User: The target is a metal-binding protein from Thermoproteaceae.

Target sequence: MSSSGNRCIFYQRTYDGERCILMPPEDWRVSRSKFINFCLNSGRGCPVLSRYYSMVSRGSVKEEK

Starting nanobody, numbered sequentially along its chain: QVQLVESGGGLVQAGGSLRLSCAASGRSLSHYTFGWFRQAPGKERESVAAIYWSYGSTHYADSVKGRFTISRDNSKNTVYLQMNSLKPEDTAVYYCAASDFYALLLPQLYPYWGQGTQVTVSS

Advisor: All structures and binding outcomes here are computed rather than measured.

User: The first trial changes the binder's L to R at position 106 and Q to H at position 108, both in CDR3. What happens?

Advisor: It comes out ahead in the prediction and becomes the incumbent. L106 has no stable contact, whereas R106 lies against target I21 and hydrogen-bonds to its backbone. Q108 grazes target M55, and H108 grazes target Y52 too. Binder Y102 also gains packing against target L22. Arginine's reach and hydrogen-bond donors plausibly help, though neither mutation is tested alone.

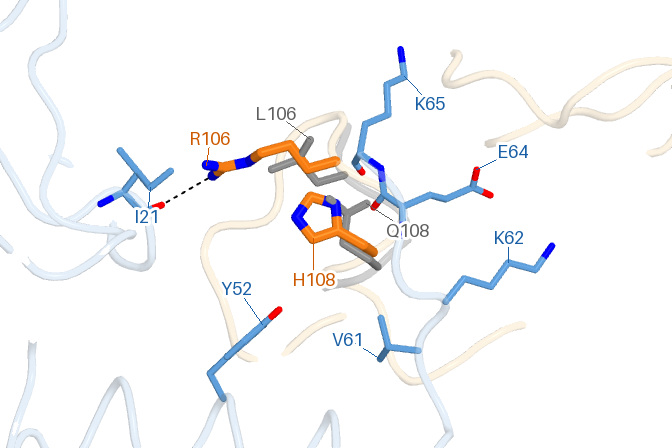
Q to H at position 108 and L to R at position 106 near target I21 and Y52, with old side chains gray, new ones orange and target residues blue. Dashes in these pictures mark polar contacts in a single prediction; a bond that most other predictions lack is treated as absent in the text.

User: Building on that, what about Y to M at position 52, in CDR2, and H to Q at position 108?

Advisor: This is a far poorer predicted binder. In the incumbent, binder Y52 rests on target P24 and H108 is peripheral; the variant cannot be placed reliably. Since the starting design accommodates Q108, losing the aromatic ring against proline is the likelier cause.

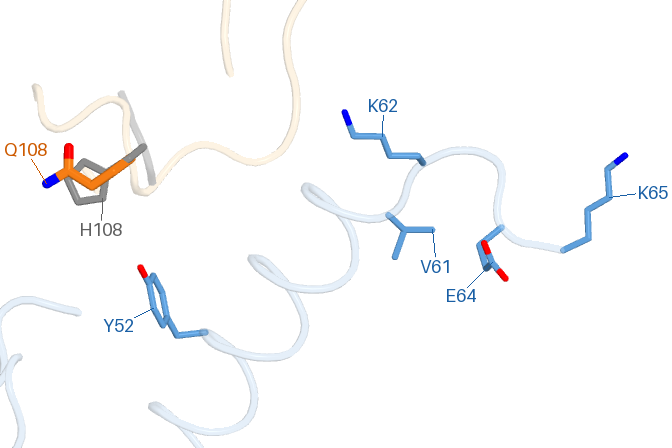
H to Q at position 108, near target Y52 and V61.

User: And Y to N at position 55, in CDR2, with F to M at position 101, in CDR3?

Advisor: The pair falls far behind in the prediction. Binder Y55 ordinarily touches target P24 and E26 and hydrogen-bonds to D27, while F101 nestles among target L22, R51, Y52 and M55. With both rings gone, no dependable binding arrangement emerges, and either loss could be responsible.

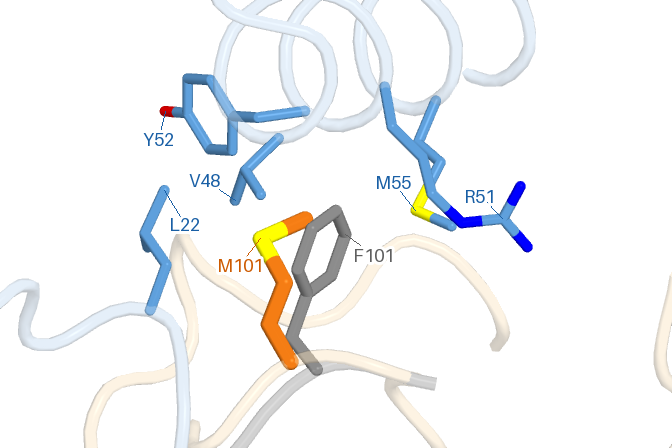
F to M at position 101, among target L22, R51, Y52 and M55.

User: How do Y to G at position 52 and L to Y at position 109 fare?

Advisor: They make a much poorer predicted binder, with no trustworthy pose. Glycine removes the side chain covering target P24. In CDR3, tyrosine puts a larger, hydroxyl-bearing ring where L109 meets target L22 and Y52. Lost packing or crowding might explain it.

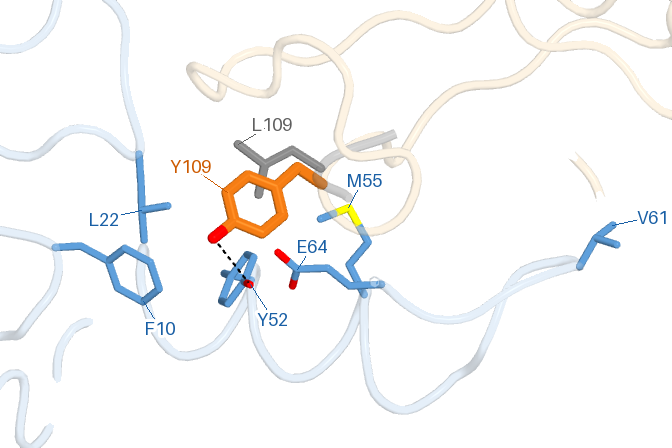
L to Y at position 109, near target F10, L22 and Y52.

User: What about Y to L at position 52 and Y to G at position 55?

Advisor: The prediction puts this far behind the incumbent. Both CDR2 tyrosines that meet target P24 are gone, as is the hydroxyl suited to target D27, and the binder's placement is uncertain. A hydrophobic leucine at 52 apparently cannot hold this patch with glycine at 55.

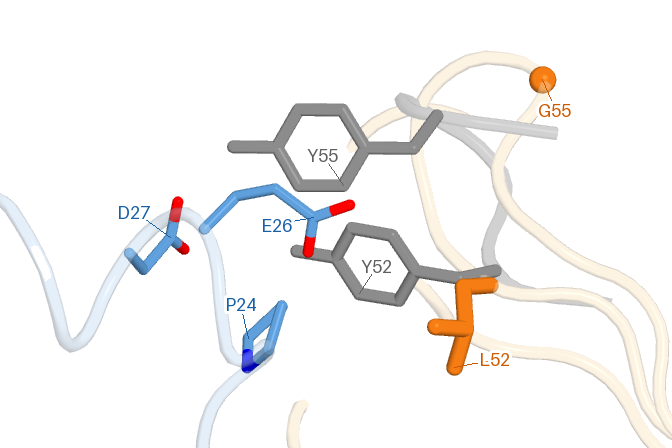
Y to G at position 55 and Y to L at position 52, overlaid on the incumbent's pose beside target P24, E26 and D27.

User: Suppose the mutations are R to E at position 106 and L to E at position 109.

Advisor: That gives a far poorer predicted binder, docked differently. R106's hold on target I21 gives way to E106 brushing target K62, and E109 finds no lasting partner. A carboxylate probably suits leucine's nonpolar site at target L22 and Y52 badly, although the charge reversal at 106 may also matter.

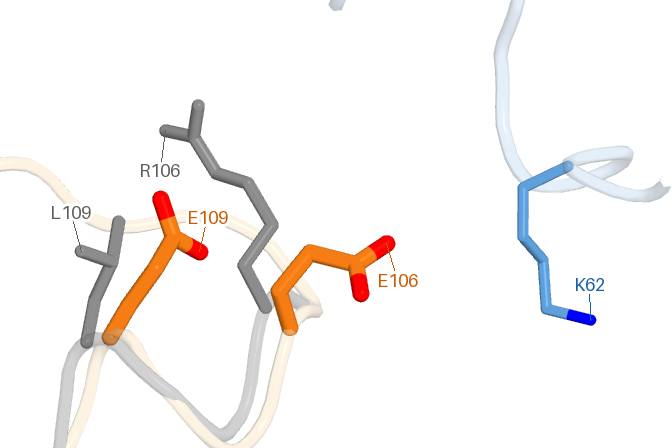
R to E at position 106 and L to E at position 109 near target K62, with the old binder overlaid on the new pose.

User: What follows from L to T at position 109 and P to S at position 111?

Advisor: The design comes out far behind in the prediction. L109's contacts with target L22 and Y52 vanish, as does P111's with target M55. The binder sits differently, and neither replacement engages steadily. Small polar side chains may offer this hydrophobic surface too little.

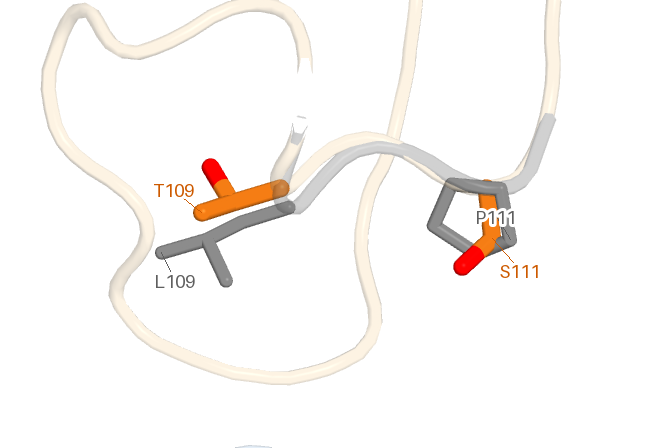
L to T at position 109 and P to S at position 111, with the old binder overlaid on the new pose.

User: And L to F at position 109, again with P to S at position 111?

Advisor: It is a poorer predicted binder than the incumbent. F109 keeps target L22 and Y52 and adds F10, while S111 still meets target M55. Elsewhere, binder D100 loses its salt bridge to target R51, and Y102 its packing against target L22. The milder setback suggests that 109 prefers a hydrophobic residue to threonine, but an added contact does not guarantee a gain.

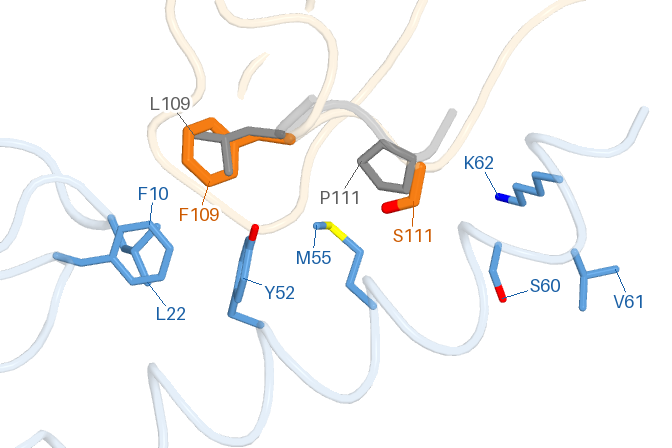
L to F at position 109 and P to S at position 111, near target F10, L22, Y52 and M55.

User: What about P to E at position 107 and P to F at position 111?

Advisor: This is a better predicted binder and the new incumbent, retaining R106 and H108. Where P111 meets only target M55, F111 spreads across Y52, M55 and V56 on the target helix, and binder Y112 now reaches M55. Position 107 has no steady contact before or after. Broader hydrophobic coverage seems to outweigh losing D100's backbone hydrogen bond to target R51 and Y102's packing against target L22, though replacing P107 could also affect the loop.

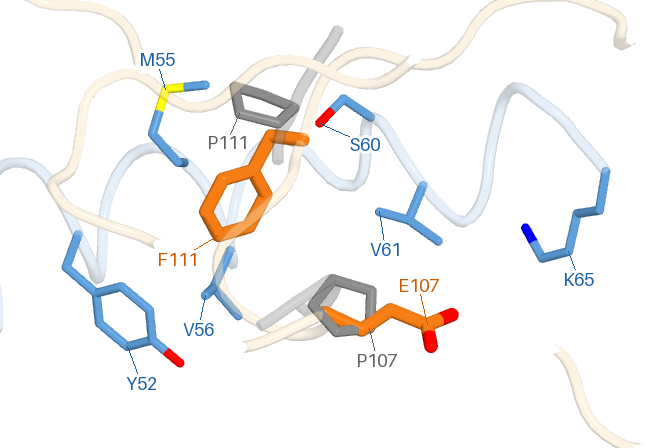
P to F at position 111 and P to E at position 107, with target Y52, M55 and V56.

User: From there, how do Y to Q at position 55 and Y to Q at position 102 do?

Advisor: They land far behind in the prediction, without a reliable pose. Y55 normally covers target P24, E26 and D27. Y102 lies along target M23, P24 and P25, its backbone hydrogen-bonded to that of L22. Glutamine can hydrogen-bond but lacks the flat ring that probably suits these prolines.

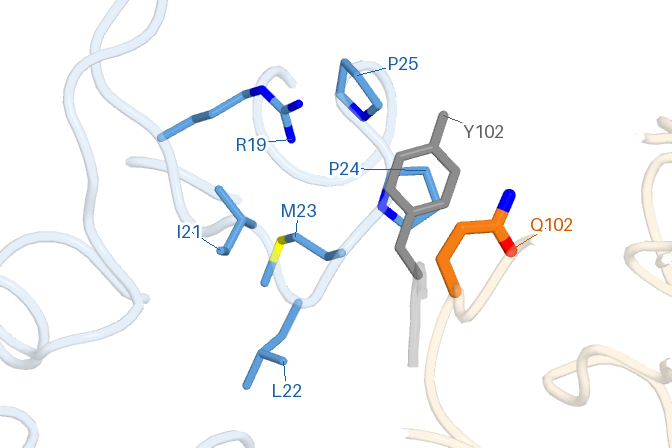
Y to Q at position 102, beside target L22, M23, P24 and P25.

User: What of D to E at position 100 with F to Y at position 101?

Advisor: The result is a poorer predicted binder. E100 preserves the salt bridge to target R51. Y101 keeps target L22 and Y52 and hydrogen-bonds to the latter's backbone, but gives up phenylalanine's packing against R51 and M55. The hydroxyl may displace the ring, or the longer acid may shift the loop.

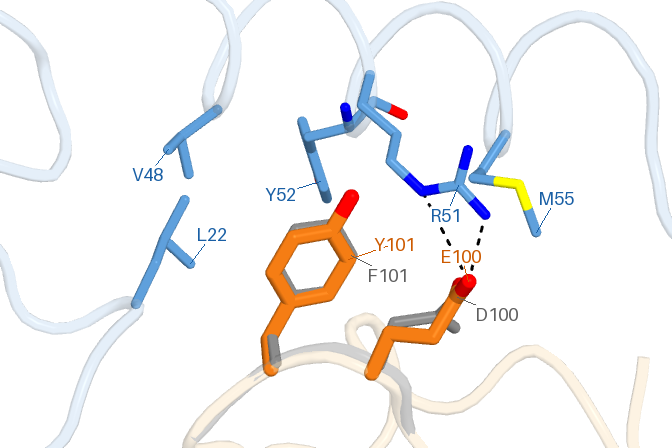
F to Y at position 101 and D to E at position 100, near target L22, R51, Y52 and M55.

User: And R to G at position 106 with Y to R at position 112?

Advisor: In the prediction, it trails by a wide margin. G106 loses arginine's packing and hydrogen bond at target I21, and R112 only skims target M55, where tyrosine rests against it. Binder D100 gains contact with M55, apparently too little to compensate.

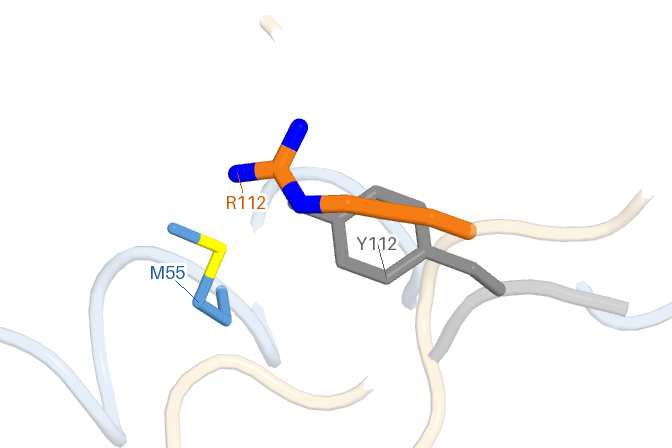
Y to R at position 112, beside target M55.

User: How about F to Y at position 101 and F to V at position 111?

Advisor: This predicted binder is far poorer and cannot be positioned with confidence. Both original phenylalanines contact target Y52 and M55. Y101 still docks in the earlier trial that retains F111, so shrinking 111 may compound a weakened grip on the helix.

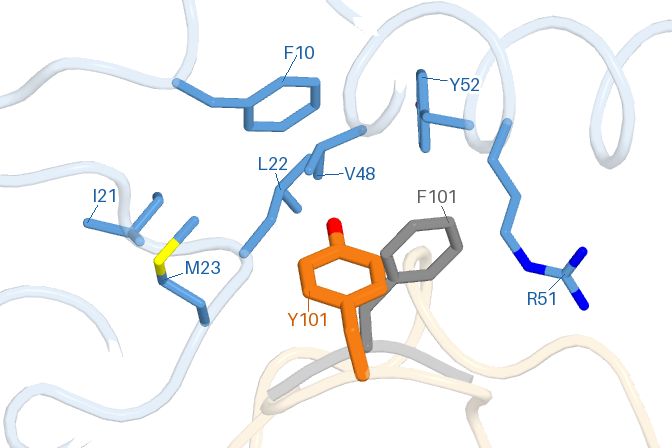
F to Y at position 101, overlaid on the incumbent's pose near target L22, R51 and Y52.

User: What happens with R to F at position 106 and F to L at position 111?

Advisor: The variant comes out far behind in the prediction, with no convincing pose. Phenylalanine cannot supply arginine's side-chain hydrogen bond to target I21, and leucine offers less surface to target Y52, M55 and V56. Either could account for the drop.

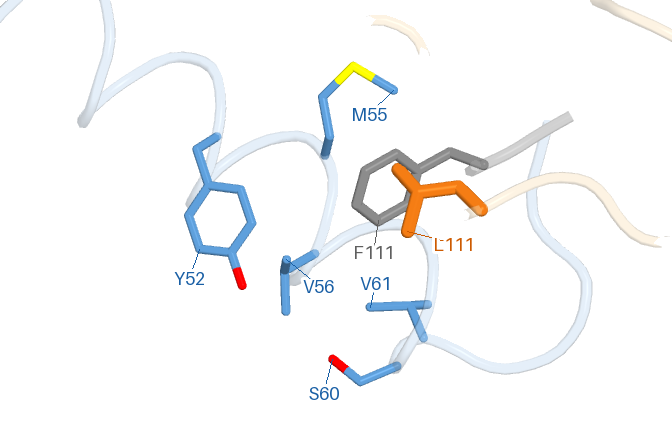
F to L at position 111, near target Y52, M55 and V56.

User: And Y to Q at position 55 with F to V at position 111?

Advisor: Together they yield a much poorer predicted binder. Q55 keeps only target E26, losing P24 and the hydrogen bond to D27. V111 keeps only target M55, which binder Y112 no longer reaches. D100 regains its backbone hydrogen bond to target R51, but thinner packing at both patches seems to dominate.

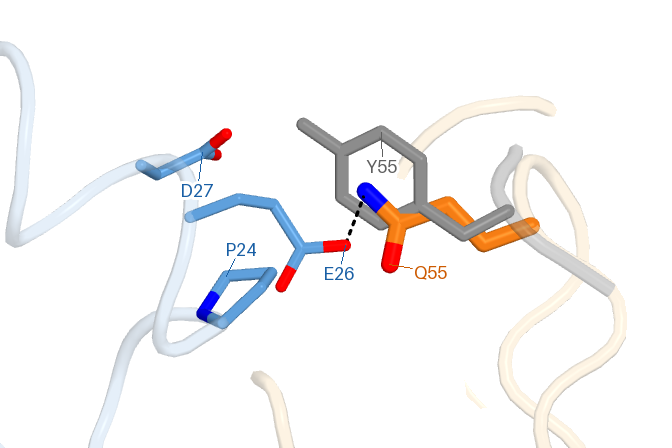
Y to Q at position 55, beside target P24, E26 and D27.

User: What about F to P at position 101 and Y to V at position 110?

Advisor: The prediction leaves it far behind, its placement unresolved. Proline removes the ring spanning target L22, R51, Y52 and M55 and constrains the backbone. Binder Y110 has no consistent target contact, so 101 is the stronger suspect, although Y110 might support the loop.

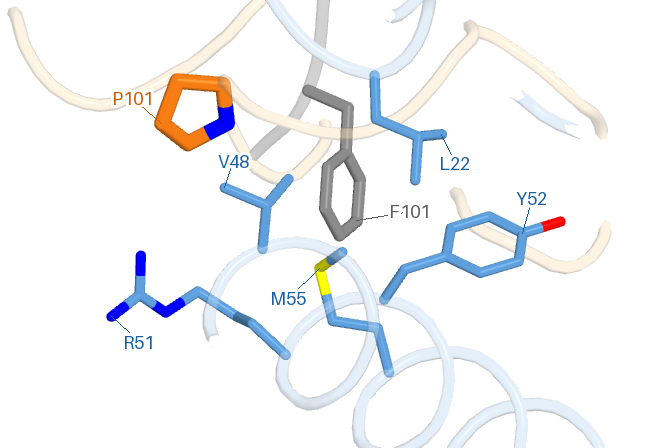
F to P at position 101, among target L22, R51, Y52 and M55.

User: How do Y to V at position 102 and R to I at position 106 fare?

Advisor: They produce a far poorer predicted binder that lacks a credible pose. Valine probably cannot cover target M23, P24 and P25 as Y102 does, and isoleucine's side chain cannot replace R106's hydrogen bond to target I21. Their effects cannot be separated.

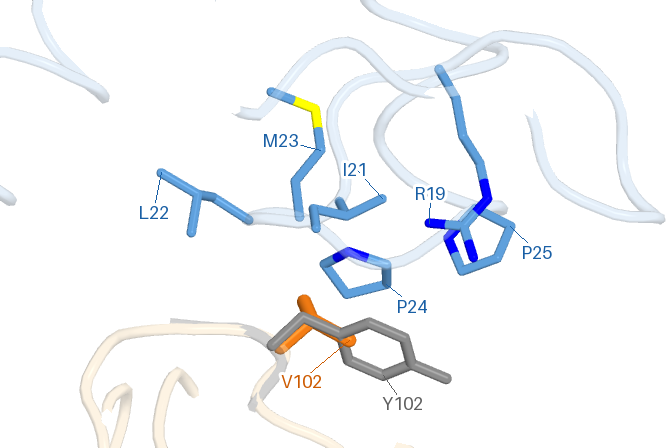
Y to V at position 102, overlaid on the incumbent's pose beside target M23, P24 and P25.

User: Which design is best overall, and what does this target want?

Advisor: The best carries L to R at position 106, P to E at position 107, Q to H at position 108 and P to F at position 111. It is a far better predicted binder than the start, with moderate confidence in its modelled interface.

Its sequence: QVQLVESGGGLVQAGGSLRLSCAASGRSLSHYTFGWFRQAPGKERESVAAIYWSYGSTHYADSVKGRFTISRDNSKNTVYLQMNSLKPEDTAVYYCAASDFYALLREHLYFYWGQGTQVTVSS

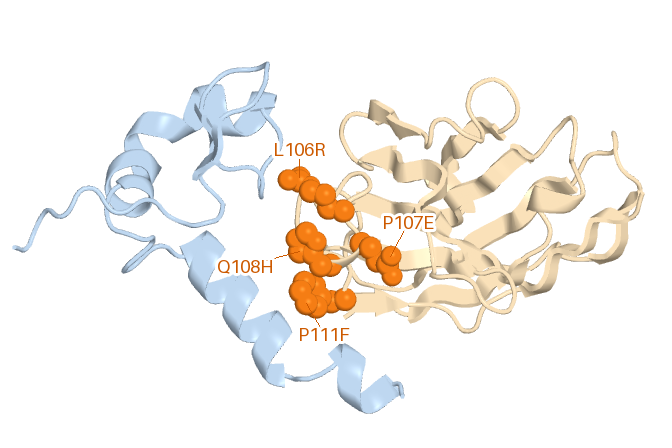
The final complex, with the target pale blue, the binder pale orange and side chains that differ from the start as orange spheres.

The predictions favor aromatic coverage of two target patches. Around target P24, they favor tyrosines at binder positions 52, 55 and 102, with Y55 hydrogen-bonding to target D27 and Y102 pairing backbones with target L22. Across target L22, Y52, M55 and V56, they favor the binder's hydrophobic F101, L109, F111 and Y112. Polar anchors complete the interface: an acid at binder position 100 for target R51, and arginine at 106 for the backbone of target I21. Binder E107 and H108 are carried along without an established role.

Because the mutations come in pairs, these individual preferences are inferences. The predictions argue against trading the interface rings for smaller or polar side chains, putting a polar or charged residue at 109, or giving up R106. They also suggest avoiding a new contact that comes at the expense of the packing around binder F101 or the neighboring salt bridge.